The starting design is a 91-residue helical minibinder for which the model finds no well-defined position on its target, the TRAM domain of tRNA-2-methylthio-N(6)-dimethylallyladenosine synthase from Helicobacter pylori.

Target sequence: KLEVGKTHVVLVENRREMDNQIVGFEGRSDTGKFIEVTCKEKRNPGELVKVEIISHSKGRLIAAIKG

Starting design: MSIISFVRSILRLLRKDPEAFRRRASERYREFMSEGGDFSPFQREFLRRFGDFADLLNDPEISERARRRMLRHFRRYLRRFLREERRRARQ

The predicted pose of the binder on its target:
Amino acid sequence: KLEVGKTHVVLVENRREMDNQIVGFEGRSDTGKFIEVTCKEKRNPGELVKVEIISHSKGRLIAAIKG
Amino acid sequence: MSIISFVRSILRLLRKDPEAFRRRASERYREFMSEGGDFSPFQREFLRRFGDFADLLNDPEISERARRRMLRHFRRYLRRFLREERRRARQ
């Protein structure tokens, strides 16, 4: 299933952190799919963020912030 | 106008005419922000999110389904913001 290149709006559910550093966020799209986003920007739960799907790995959609 | 009055006016518009809100959200935000004022960190975060939401609401890349979901979520967020502002005023 090719979701790559499609635009979604993620409702942020959790920040993603590694070694006490922000590495991104995760949440669900308007279609209910779980999306992980890698970024250095702090995004709080409850925010709505436009993203573009860049890959699909192990049942997870990976996206980047799309301005 | 106060931030509480602003949010109340937005909730009224959303109830009466959501399409008008979608069309005018950015304008209403800019008008309010142009008045200036001292805002708490909590209020400044709210205003930033409002501005981002208004821009996103009219983005042509966003599907109508996503737009409807965004409006439902934002309405809840506005109500939550008002509840918190009223709570803080009582202290």

All structures and binding effects here come from a computer model's assessment of the interface, not from measurement.

## Mutant 1: M70S

M70S ranks better than the start and becomes the running best. The binder now has a defined pose, with Ser70 in helix 4 resting against target Leu48. The shorter side chain may let the helix settle closer than methionine allows.

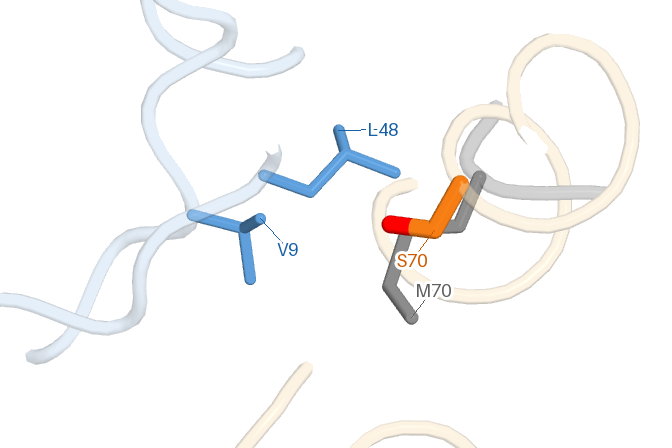
M70S beside target Val9 and Leu48, with the old side chain gray, the new one orange and target residues blue. In every panel, a dashed line is a polar contact in that particular model; the description keeps to bonds found in a majority of the models.

## Mutant 2: I3A

I3A is computed to be highly unfavorable. Binder Ile3, in helix 1, makes no consistent target contact, yet alanine leaves the docking uncertain. The contacts do not explain this, though an effect on the binder's own packing is possible.

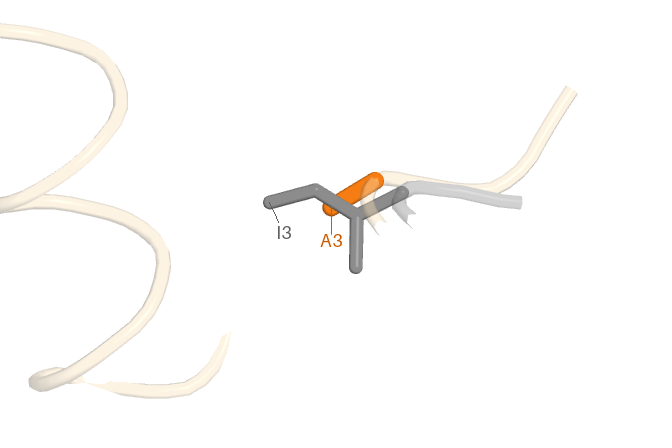
I3A laid onto the earlier pose, with no target residue near enough to draw.

## Mutant 3: E61I

E61I is expected to reduce affinity sharply. In the binder loop between helices 3 and 4, Glu61 forms salt bridges with target Lys50 and Lys66. Isoleucine cannot pair with either charge, which probably explains why the mutant has no reliable placement.

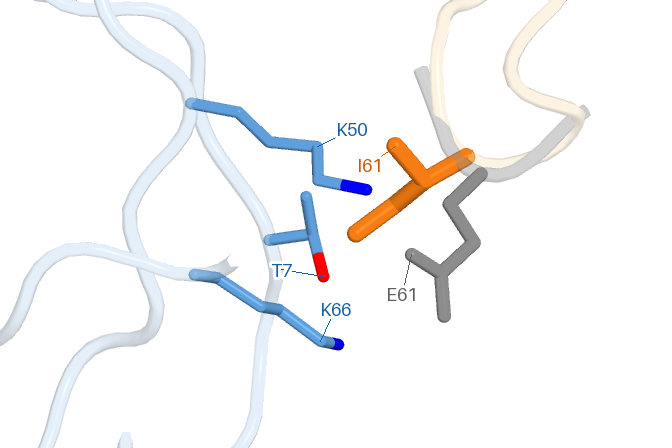
E61I laid onto the earlier pose, near target Thr7, Lys50 and Lys66.

## Mutant 4: R49K

R49K ranks far worse. Binder Arg49, in helix 3, lies against target Glu47, whereas the lysine version finds no clear pose. Both side chains are positive, so net charge cannot account for the difference.

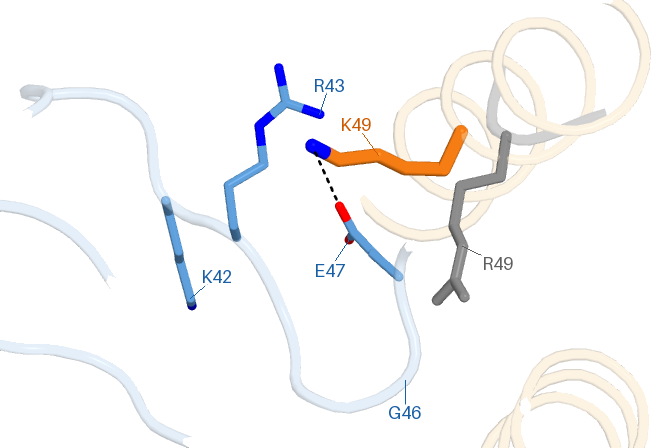
R49K with target Lys42, Arg43, Gly46 and Glu47.

## Mutant 5: R69F

R69F is superior by the score, making M70S/R69F the running best. Arg69, in binder helix 4, hydrogen-bonds to the backbone of target Val9, Arg28 and Ser29 and leans on Ser29 and Asp30. Phenylalanine gives up the hydrogen bonds, keeps that packing and adds target Val9, Leu11 and Leu48. Covering these nonpolar strand residues with a ring appears to be worth more than the polar bonds.

Elsewhere, binder Arg48 loses its salt bridge to target Glu47, while binder Arg49 gains one to target Glu41 and replaces Arg48 beside the target's like-charged Arg43. Binder Ser70 eases off target Leu48.

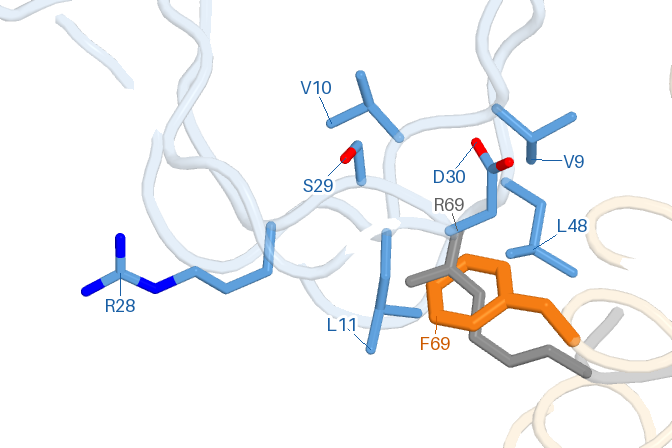
R69F among target Val9, Val10, Leu11, Arg28, Ser29, Asp30 and Leu48.

## Mutant 6: I62N

I62N is far inferior by the score. Ile62, in the binder loop, sits against target Val9 and Lys50, while asparagine only grazes these and Thr7. Lost nonpolar packing is the likely cause, although binder Arg49 also shifts, leaving target Glu41 and Arg43 to hydrogen-bond with the Gly46 backbone.

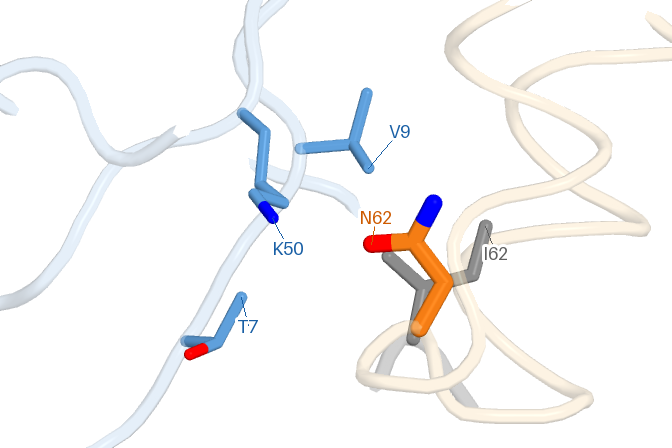
I62N facing target Thr7, Val9 and Lys50.

## Mutant 7: S63M

A large loss of affinity is predicted for S63M. Binder Ser63 only brushes target Asp30, and with methionine the pose becomes uncertain. A small polar residue may suit the loop's entry into helix 4, but so slight a contact explains little.

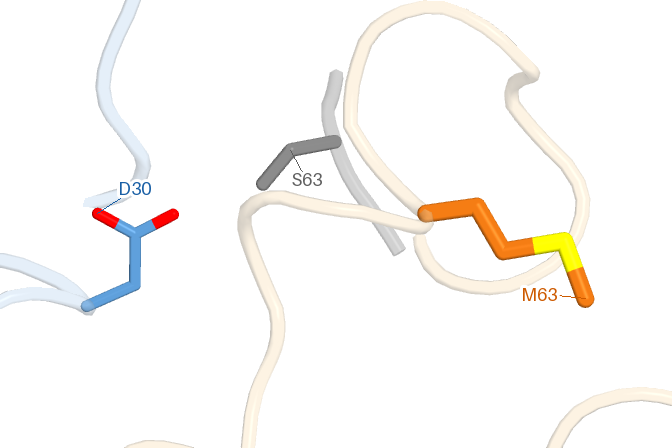
S63M next to target Asp30.

## Mutant 8: R49L

R49L ranks about level with the running best and is not kept. Binder Arg49 forms salt bridges with target Glu41 and Glu47 while pressing against positively charged Arg43. Leucine retains only packing on Glu47. Binder Tyr77 also loses contact with that glutamate, and binder Arg80 loses a hydrogen bond to the backbone of target Pro45.

The salt bridges seem to bring little net benefit, perhaps because repulsion offsets them. Why leucine is tolerated when lysine is not remains unclear, and the two mutants also differ at position 69.

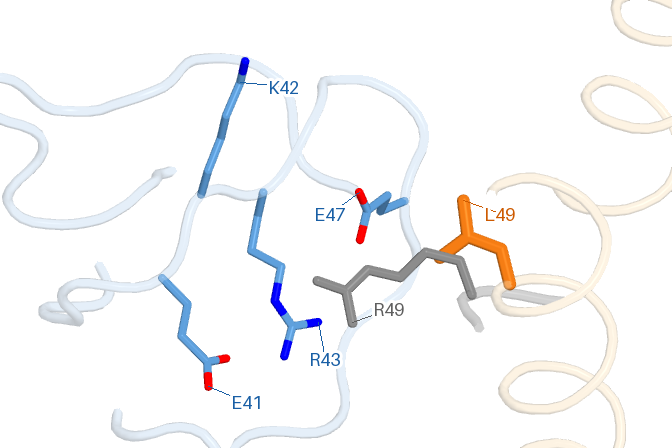
R49L with target Glu41, Lys42, Arg43 and Glu47.

## Mutant 9: D59W

The model rates D59W as strongly unfavorable. Asp59, in the binder loop, both touches target Lys50 and forms a salt bridge with it. Tryptophan removes the charge and adds bulk, either of which could explain why no dependable pose remains.

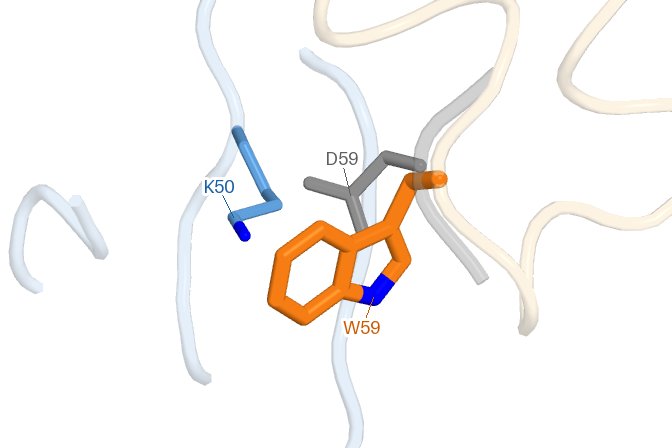
D59W laid onto the earlier pose, beside target Lys50.

## Mutant 10: L56R

L56R ranks much worse. From binder helix 3, Leu56 contacts target Val9 and Lys50, but the arginine mutant has no settled orientation. A positive charge is plausibly a poor match for a site between a valine and a lysine.

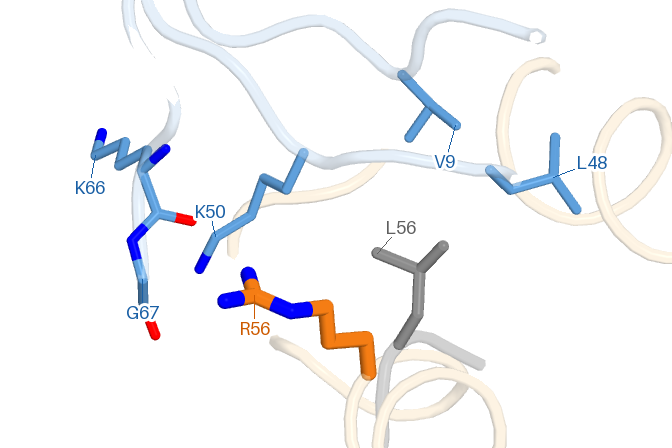
L56R laid onto the earlier pose, near target Val9, Leu48, Lys50, Lys66 and Gly67.

## Mutant 11: A66K

With A66K, affinity is expected to fall steeply. Ala66, in binder helix 4, fits against target Val9 and Asp30. Lysine could in principle pair with the aspartate, but the defined pose is lost, suggesting too little room for a long, charged side chain.

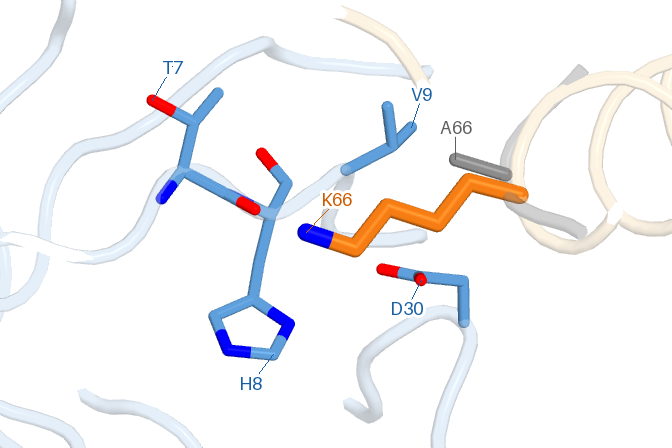
A66K laid onto the earlier pose, near target Thr7, His8, Val9 and Asp30.

## Mutant 12: F69N

By the score, F69N is greatly inferior. Binder Phe69 spans target Val9, Leu11, Ser29, Asp30 and Leu48, and the smaller, polar asparagine leaves the docking unresolved. Together with the arginine result, this suggests that the site rewards broad nonpolar coverage.

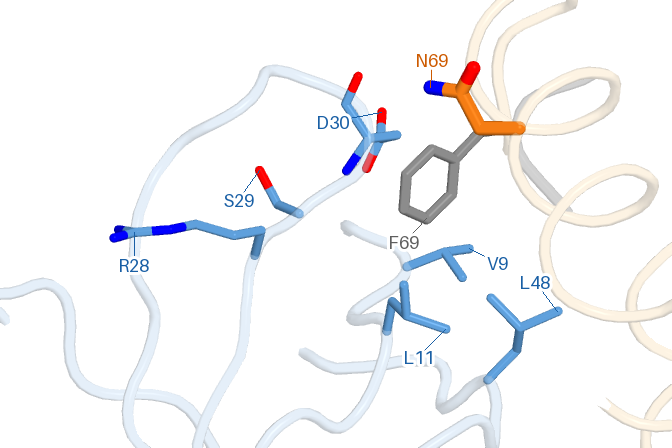
F69N laid onto the earlier pose, among target Val9, Leu11, Arg28, Ser29, Asp30 and Leu48.

## Mutant 13: D52L

D52L is expected to enhance affinity, and the running best becomes M70S/R69F/D52L. Neither side chain at this helix 3 position touches the target consistently, so the effect looks indirect. Binder Arg48 regains its salt bridge with target Glu47, binder Arg65 reaches target Thr31, and binder Arg49 withdraws from target Glu41 and Arg43. Leucine's greater helix propensity might contribute.

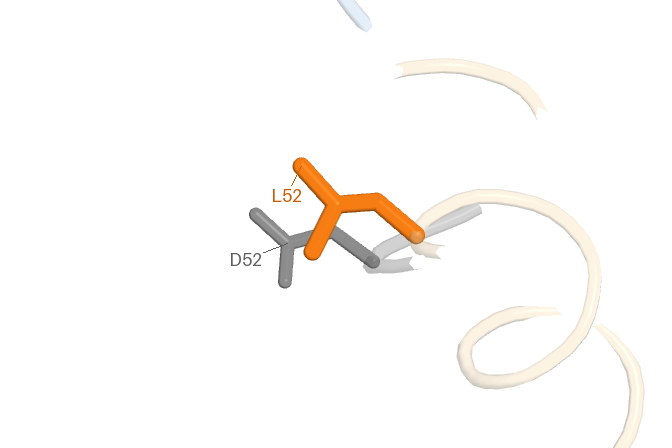
D52L, with no target residue within drawing range.

## Mutant 14: I10M

I10M ranks worse. Neither isoleucine nor methionine holds a target contact from this spot in binder helix 1. Binder Phe53 gains packing against target Glu47, which does not explain the decline.

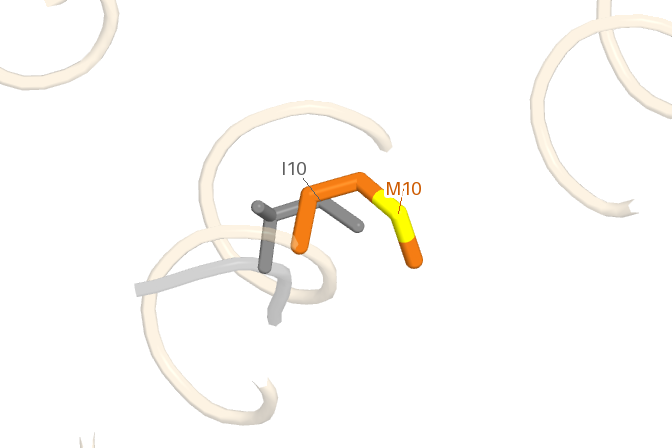
I10M, with no target residue close enough to show.

## Mutant 15: R22Q

R22Q is computed to be roughly neutral and is not carried forward. That fits a position in binder helix 2 where neither side chain makes lasting contact with the target.

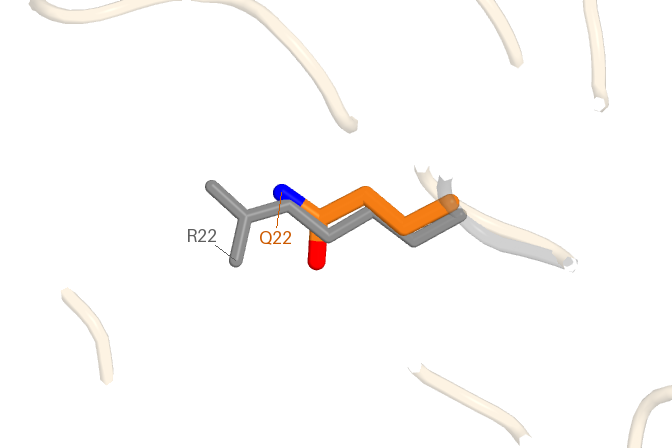
R22Q, with the target too distant to draw.

## Mutant 16: S70I

S70I is computed to be unfavorable. Binder Ser70 only skims target Val9 and Leu48, whereas isoleucine packs against both. Binder Leu56 also gains target Leu48, while binder Arg49 loses its packing on target Glu47. Serine has now outranked both methionine and isoleucine, so a small side chain may matter more here than added contact.

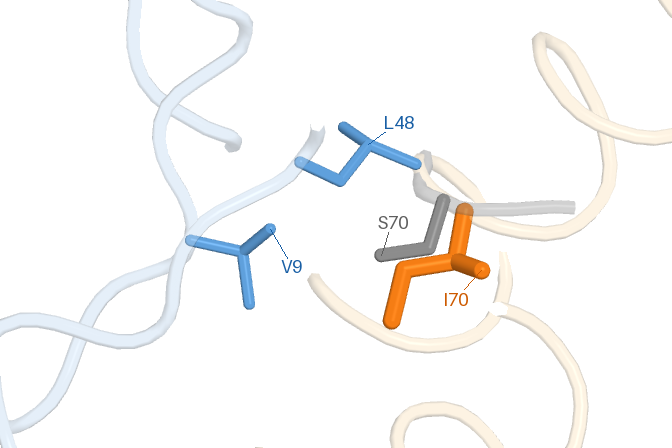
S70I beside target Val9 and Leu48.

## Mutant 17: D38G

D38G leaves the ranking essentially unchanged, and the running best stands. Neither aspartate nor glycine in this binder loop engages the target in any sustained way.

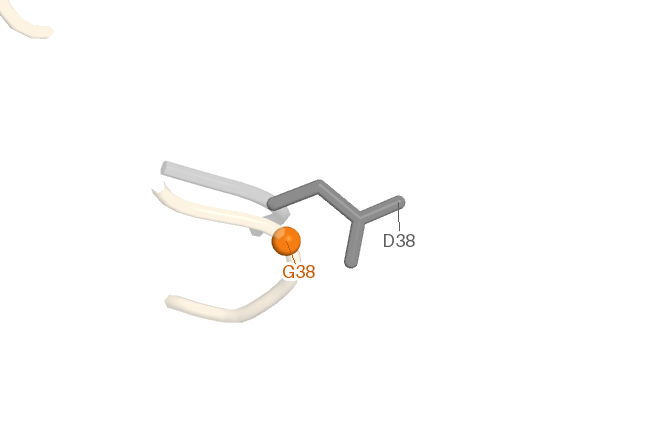
D38G, with no target residue near enough to appear.

## The resulting design

The overall best is D52L/R69F/M70S, which ranks far better than the start and has a confidently predicted interface.

Final sequence: MSIISFVRSILRLLRKDPEAFRRRASERYREFMSEGGDFSPFQREFLRRFGLFADLLNDPEISERARRFSLRHFRRYLRRFLREERRRARQ

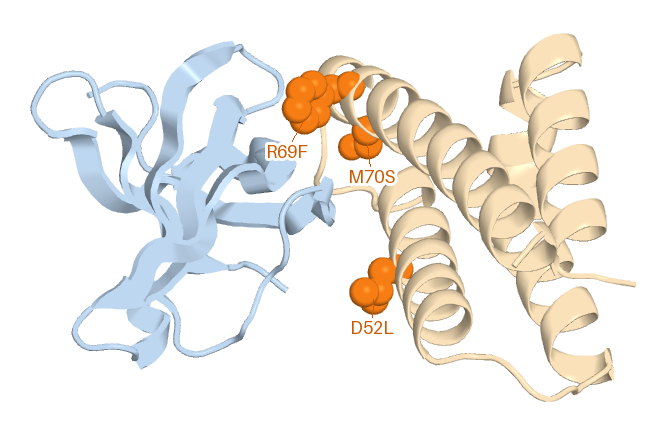
The final complex, with the target pale blue, the binder pale orange and side chains that differ from the start as orange spheres.

## What this target wants

The predictions favor a binder that covers the target's nonpolar patch of Val9, Leu11 and Leu48. The binder's aromatic Phe69 reaches across that patch, supported by hydrophobic Phe53, Leu56 and Ile62 and by His73. Small residues, alanine at 66 and serine at 70, appear to let helix 4 sit close.

Around the patch, the model favors acidic binder residues at 59 and 61, facing target Lys50. Binder Arg48 pairs with target Glu47 and binder Arg65 rests on target Asp30 and Thr31, though neither arginine is tested by mutation. Leucine is preferred to aspartate at binder position 52, apparently for indirect reasons.

In the binder, the predictions argue against polar or charged replacements at 56, 62 and 69, larger side chains at 63, 66 and 70, and hydrophobic replacements for Asp59 or Glu61. They also disfavor lysine at 49 and the mutations tried at Ile3 and Ile10, even though those isoleucines lie away from the interface.